Side-chain substitutions at the interface of a nanobody with a HIT domain protein

The starting design was a 119-residue nanobody, modelled with all three CDR loops against a HIT domain-containing protein. Both chains are numbered sequentially, without an antibody numbering scheme.

Target: MGTLGAGPEEEILSPVLGQAPTHFLVVPKAHISSVAGVDESNQATVGHIFTVIAKLCKELELDSYRVVSNIGDQAGQSVPHLHFHVLSGRDMTWPPG

Starting nanobody: EVQLQESGGGLVQAGGSLRLSCAASGRTDGIFFTGWFRQAPGKEREFVAEILTGRGSTYYADSVKGRFTISRDNAKNTVYLQMNSLKPEDTAVYYCAAADAYDDRYQYWGQGTQVTVSS

In silico complex, binder last:
């Protein structure tokens, strides 16, 4: 089994279409509406998601990357399920939007 | 461009069942969520259910948990909403929607199919 495979608590979408040369999503299987829905009852799920991101990026040898999650209409959220974009492989601009 | 076509709506008695279909066509390779929303007269559109394209993880609004099931047939690019134990409160226009990774939002919407549950 490859180290890039999703575990039982998350799904990982490979970059078929992307905003960067490397673009993948990490999505907890547990339903949390967005970062705004994180509290003490579900914070462990979020911590796990960030450990998955860190491990995947080390295994993919990504030295630099940006992690994005959108909250609310003005930030571009319309999918009511927490997910994190991981973007790498090009210079990332600032400001981000 | 992605096009979504709903079907399967109709009139049903309370306690009955319906299955809605959402057929997707066009450039579907970037879609990561497909979902169902509904809008009753005089109310705001509300989320019903969604399915993740990858392993098919599903999520439901509390009001439909245990009664509705969302599923996907990848070969047909079709998502289904099986609605059981229907209540008059489920009466609404049901919309299929799809989200892609470029926009990170439900950008594509069908035209809606009417579901009417009589008492």
């Amino acid at each position: 089994m490859g180290t890039l495979g999703a575990g039982p608590e998350e799904e990982i979408l490979s970059p078929v279409l992307g905003q960067a040369p490397t673009h993948f999503l990490v999505v907890p299987k547990a339903h949390i509406s967005s970062v705004a829905g994180v509290d003490e009852s579900n914070q462990a799920t979020v911590g796990h998601i960030f450990t998955v991101i860190a491990k995947l990026c080390k295994e993919l040898e990504l030295d630099s990357y940006r992690v994005v999650s959108n909250i609310g209409d003005q930030a571009g959220q319309s999918v009511p399920h927490l997910h994190f974009h991981v973007l790498s492989g090009r210079d990332m601009t600032w400001p981000p939007g | 461009e992605v096009q979504l076509q709903e079907s399967g709506g109709g009139l049903v008695q309370a306690g009955g069942s319906l299955r809605l279909s959402c057929a997707a066509s066009g450039r579907t390779d970037g879609i990561f969520f497909t979902g169902w929303f509904r809008q009753a007269p005089g109310k705001e559109r509300e989320f019903v259910a969604e399915i993740l394209t990858g392993r098919g993880s599903t999520y439901y609004a509390d009001s439909v948990k245990g009664r509705f099931t969302i599923s996907r047939d990848n070969a047909k690019n079709t998502v289904y909403l099986q609605m059981n134990s229907l209540k008059p409160e489920d009466t609404a226009v049901y919309y299929c929607a799809a989200a892609d990774a470029y926009d990170d939002r439900y950008q594509y919407w069908g035209q809606g199919t009417q579901v009417t549950v009589s008492s």

In CDR1, F32 lay on a largely hydrophobic patch of the target formed by L13, L25, V79 and H83. CDR2 hydrogen-bonded to target E11, and D104 of CDR3 to target N70, H83 and H85. All structures and effects on binding described here were computed, and none was measured. Each variant was compared with its parent, the best design up to that point.

The first variant was F32W+Y106Q+Q107N. F32 occupied the hydrophobic patch, Y106 rested on target S78 and V79, and Q107 had no lasting contact. The combination was predicted to be beneficial and became the parent. In a shifted pose, W32 additionally reached target V27 and H81, Q106 only grazed S78, and N107 hydrogen-bonded to that serine. The larger ring may have filled the patch better, although the three effects were not separated.

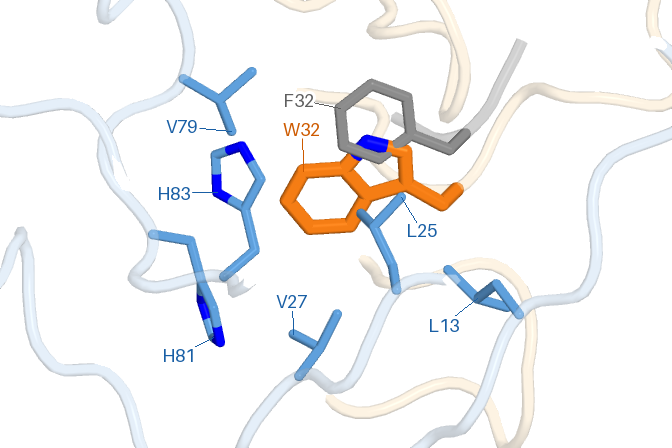
F32W, with the old side chain in gray, the new in orange, and target L13, L25, V27, V79, H81 and H83 in blue. Dashes in these pictures mark polar contacts in a single prediction; only those that persist from model to model count as bonds in the text.

F33I+R55G+A101V+Q106F altered residues touching target V79, P80 and H81 (F33), A6, G7, E11 and K29 (R55), L25 (A101) and, faintly, S78 (Q106). It was predicted to be neutral, and the parent was kept. V101 added target P15 and H23 and F106 met V79, but I33 retained only V79 and G55 only a backbone bond to E11. Gains and losses may have cancelled.

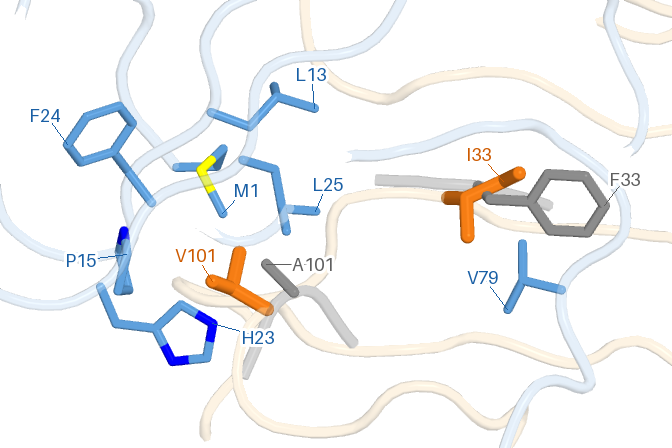
A101V and F33I with target P15, H23, L25 and V79.

In E50D+R55G+Y59F+A101I, positions 55 and 101 changed alongside E50, which hydrogen-bonded to target H31 and H81, and Y59, which lay against H31. This variant scored above the parent and replaced it. I101 spread across target M1, P15, H23, F24 and L25, while D50 lost contact and F59 stayed on H31. Greater hydrophobic burial and removal of a positive charge near target K29 were both plausible contributors.

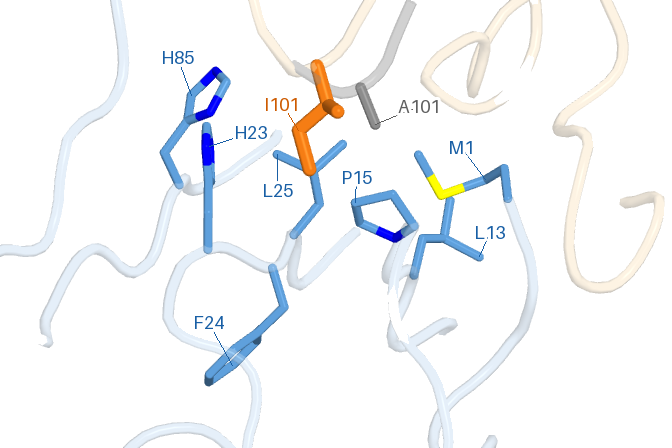
A101I with target M1, P15, H23, F24 and L25.

G54V added a side chain where glycine had only brushed target E11 and L13. It was predicted to impair binding and was dropped. V54 gained packing against target M1, G2, T3 and L13, but binder L52 and T53 lost contacts, suggesting that the branched residue displaced its neighbours.

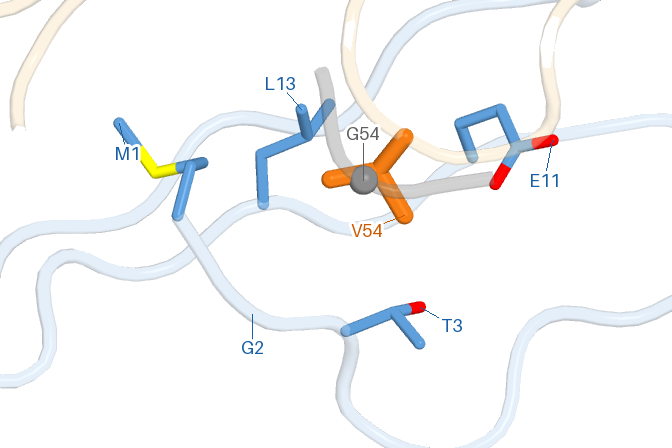
G54V with target M1, G2, T3, E11 and L13.

Next came T53M+G56R+I101L+R105Q. T53 touched target M1, G56 skimmed E11, I101 covered the surface around P15 and L25, and R105 leaned on G76. The variant scored far below the parent. L101 reached only target L13 and P15, M53 disengaged, and R56 and Q105 made marginal contact. Leucine's different branching may have fitted poorly, though any of the four changes could have contributed.

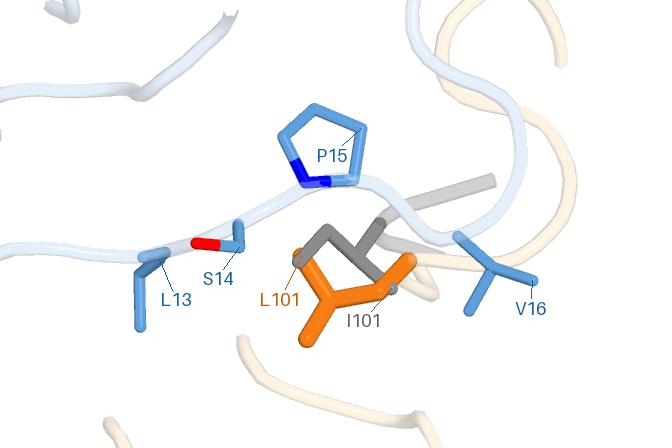
I101L with target L13, S14, P15 and V16, the old binder superposed on the new pose.

G30N replaced a glycine in glancing contact with target M1. Its predicted effect was neutral, so the parent stood. N30 merely grazed target P15, consistent with a peripheral position.

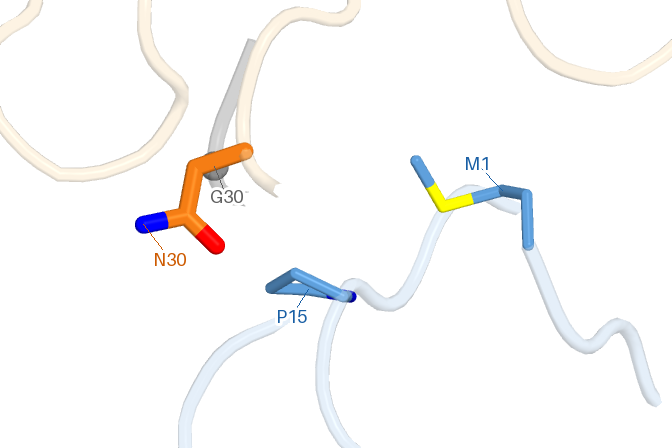
G30N with target M1 and P15.

I101S put a small polar residue in place of the isoleucine spanning target M1, P15 and H23 to L25. It was predicted to be strongly deleterious. S101 kept only L25, and binder D29 and W32 lost target M1. Serine presumably left this hydrophobic site underfilled.

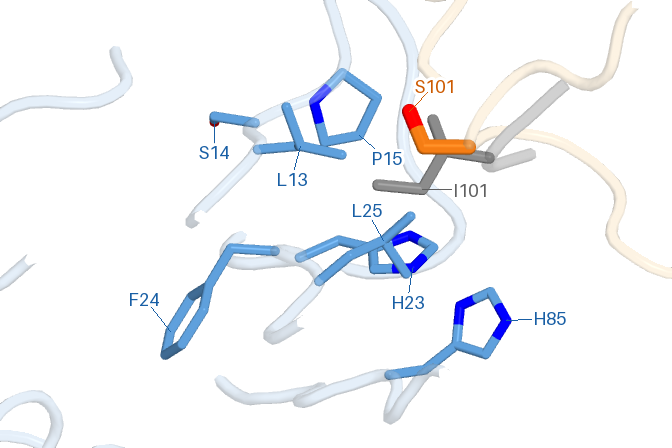
I101S with target P15, H23, F24 and L25.

In D29P+D50N+L52Y+R105M, D29 had shared a backbone hydrogen bond with target M1, D50 had been free, L52 had contacted E11 and V27, and R105 had touched G76. The variant scored far below the parent, and no reliable binding arrangement emerged. Proline lacks a backbone NH and tyrosine is bulkier than leucine, but either explanation remained conjecture.

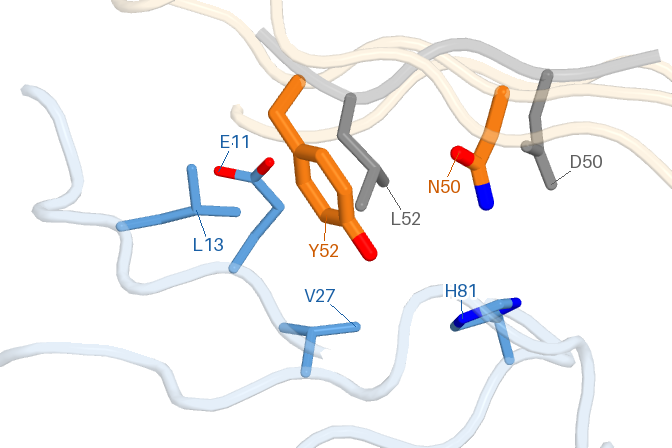
L52Y and D50N with target E11, L13, V27 and H81.

G30N+F33I+T58V involved the glycine near target M1, the phenylalanine on V79 and P80, and a threonine without steady contact. It was predicted to improve binding and was carried forward. N30 stayed peripheral, I33 held only target V79, and V58 remained free. Elsewhere, Y102 reached target H23 and D104 gained a backbone bond to S78. The benefit may therefore have been indirect, as the substituted residues' own contacts did not explain it.

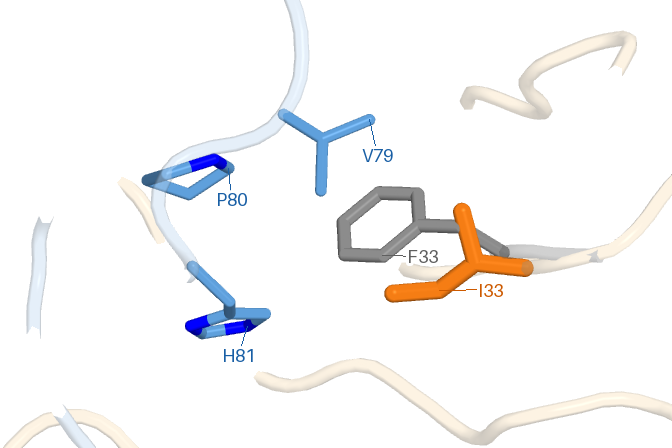
F33I with target V79, P80 and H81.

G55A added a methyl group to a residue whose backbone bonded to target E11. Binding was predicted to be greatly impaired. A55 kept that bond and packed against target E11 and K29, but binder S57 lost its backbone bond to E11 and I101 lost F24. Earlier designs had accommodated arginine here, so the apparent need for glycine may have been specific to this parent's loop geometry.

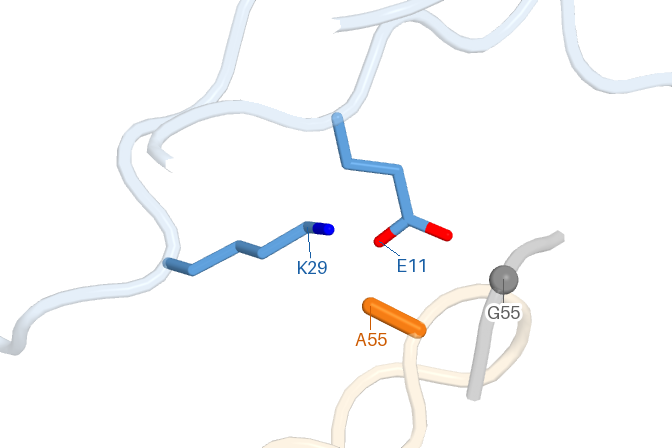
G55A with target E11 and K29.

D29N removed the charge from a residue joined backbone to backbone with target M1. The variant scored above the parent and succeeded it. N29 preserved that link and added side-chain hydrogen bonds to the backbone of target M1 and P15. A likely reason is that an amide can donate hydrogen bonds to carbonyl oxygens, which a carboxylate cannot.

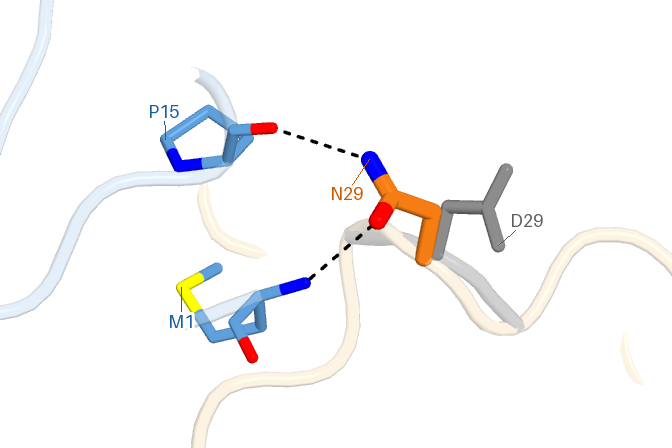
D29N with target M1 and P15.

G55N+Y102F+D104S+R105L changed residues contacting target E11 (G55), P15 and H23 (Y102), N70, S78, H83 and H85 (D104), and G76 (R105). It was predicted to be highly deleterious, and the model could not place the binder with confidence. Loss of the aspartate's hydrogen-bond network was one possible cause, and loss of G55 another.

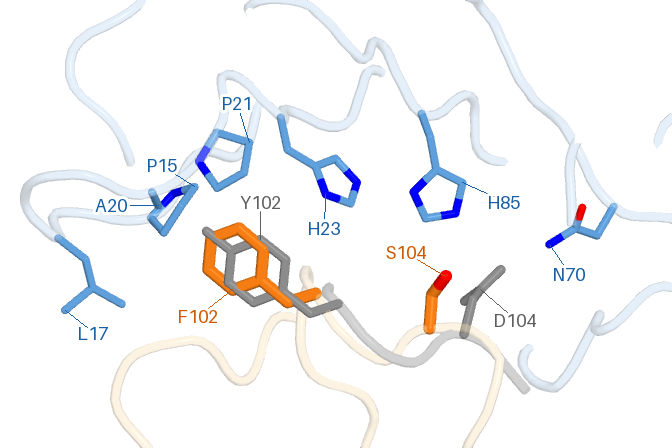
D104S and Y102F with target P15, H23, N70 and H85.

Before I31L+L52M+R105N, I31 had scarcely met target M1, L52 had covered E11, L13 and V27, and R105 had packed and backbone-bonded to G76. The variant fell far below the parent. L31 and M52 kept the same partners, whereas N105 lost the backbone bond and adjacent D104 lost its bond to target N70 and a backbone link to S78. This suggested a disturbance of CDR3.

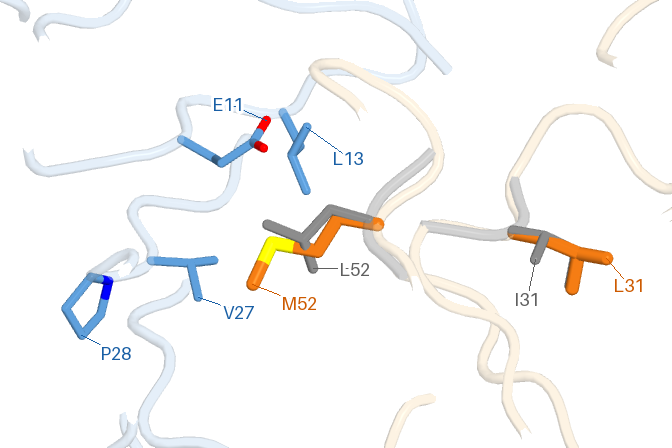
L52M and I31L with target E11, L13, V27 and P28.

I33G+S57D+Y102L affected the contacts of I33 with target V79, S57 with E11, and Y102 with P15 and H23. It was predicted to impair binding severely. G33 lost contact, L102 kept its partners, and D57 moved to target H31 and H81, while binder N29 and W32 left M1. Repulsion between D57 and target E11 may have driven the rearrangement.

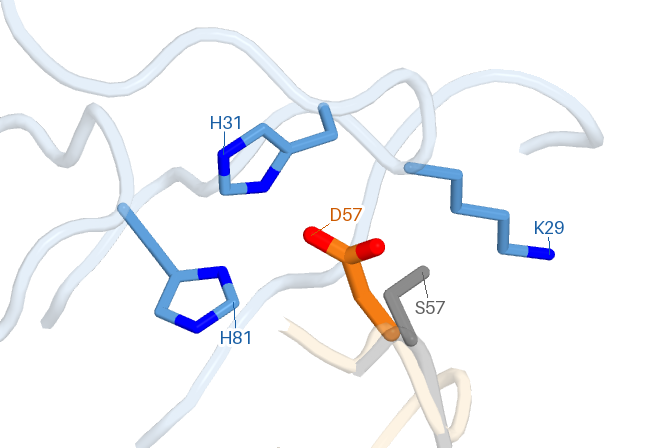
S57D with target K29, H31 and H81, the old binder superposed on the new pose.

W32F restored the starting residue where tryptophan contacted target M1, L13, L25, V27, V79 and H83. This reversion scored far below the parent. F32 retained only M1, L25 and H83, supporting the inference that the larger indole ring bridged the patch more completely.

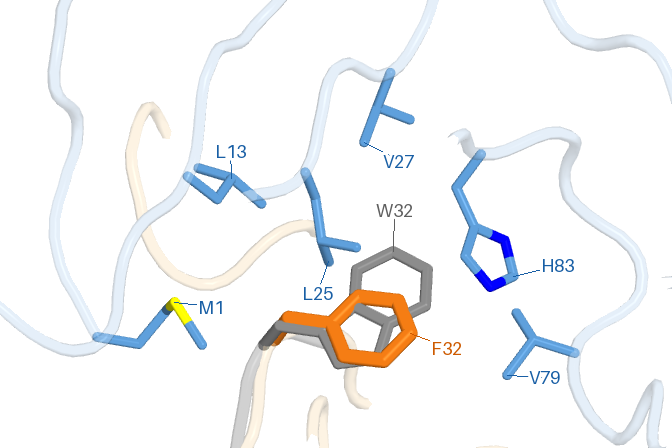
W32F with target M1, L13, L25, V27, V79 and H83.

I101V took one carbon from the side chain on target M1, P15, H23, F24 and L25. The predicted effect was strongly deleterious. V101 no longer reached F24, and binder framework residues F37 and F47 lost target P80. Of the residues tried at 101, only isoleucine packed against F24, so both length and branching probably mattered.

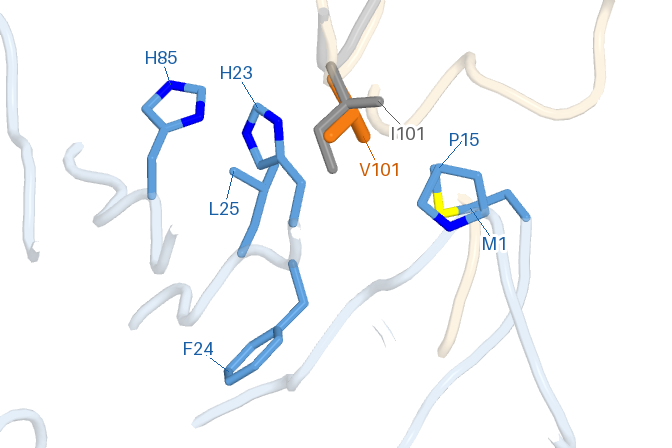
I101V with target M1, P15, H23, F24 and L25.

In N30F+F59L+N107L, the outgoing residues had respectively brushed target M1 and P15, rested on H31, and hydrogen-bonded to S78. The variant scored well below the parent. F30 packed against target P15 and L59 against H31 and H81, but L107 could not hydrogen-bond to S78 and N29 lost its side-chain bonds. The added packing apparently did not compensate.

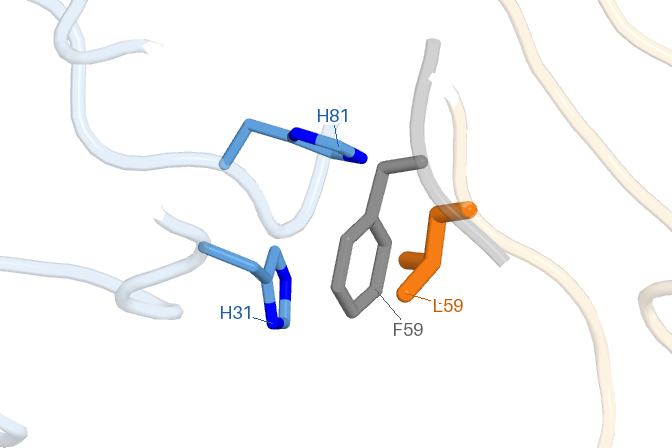
F59L with target H31 and H81.

L52M+G56I+F59V altered CDR2, where L52 touched target E11, L13 and V27, the G56 backbone bonded to E11, and F59 met H31. It was predicted to be very deleterious. M52 kept its contacts and V59 added target K29, but I56 disengaged and N29 lost its side-chain bonds. A branched residue at 56 may have distorted the turn around E11.

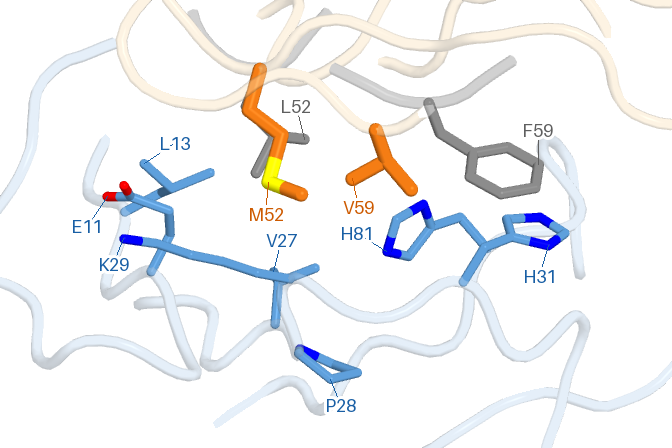
L52M and F59V with target E11, L13, V27, K29 and H31.

I31Y+F59H+D104H replaced I31 near target M1, F59 on H31, and D104, bonded to N70, S78, H83 and H85. It scored far below the parent and gave no dependable pose. A bulky imidazole might not substitute for a carboxylate between the target histidines, although D104 was never changed alone.

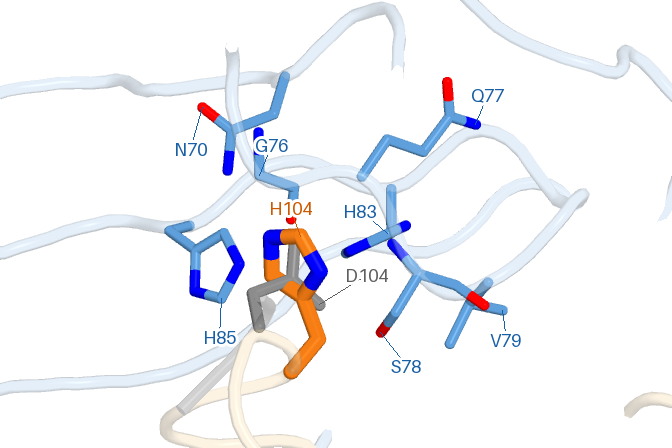
D104H with target N70, S78, H83 and H85, the variant superposed on the earlier design's pose.

The best design overall was thus the D29N variant, which scored far above the start and had a confidently predicted interface. It carried D29N+G30N+F32W+F33I+E50D+R55G+T58V+Y59F+A101I+Y106Q+Q107N.

Final nanobody: EVQLQESGGGLVQAGGSLRLSCAASGRTNNIWITGWFRQAPGKEREFVADILTGGGSVFYADSVKGRFTISRDNAKNTVYLQMNSLKPEDTAVYYCAAADIYDDRQNYWGQGTQVTVSS

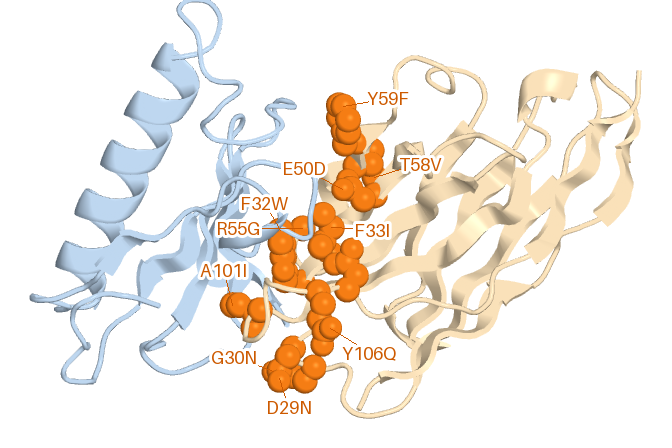
The final complex, with the target in pale blue, the binder in pale orange, and side chains differing from the start as orange spheres.

For this target, the predictions favored two closely fitted hydrophobic residues: tryptophan at binder position 32, across target L13, L25, V27 and V79, and isoleucine at 101, against P15 and H23 to L25. They also favored a neutral amide at 29, facing the backbone of target M1 and P15, and glycines at 54 and 55, beside target E11. Evidence from combined substitutions, and hence less certain, supported keeping L52, G56 and S57 around target E11, D104 at N70, H83 and H85, and R105 and N107 along G76 and S78. The predictions disfavored smaller side chains at 32 or 101, added bulk in the CDR2 turn, and new packing gained at the expense of established hydrogen bonds.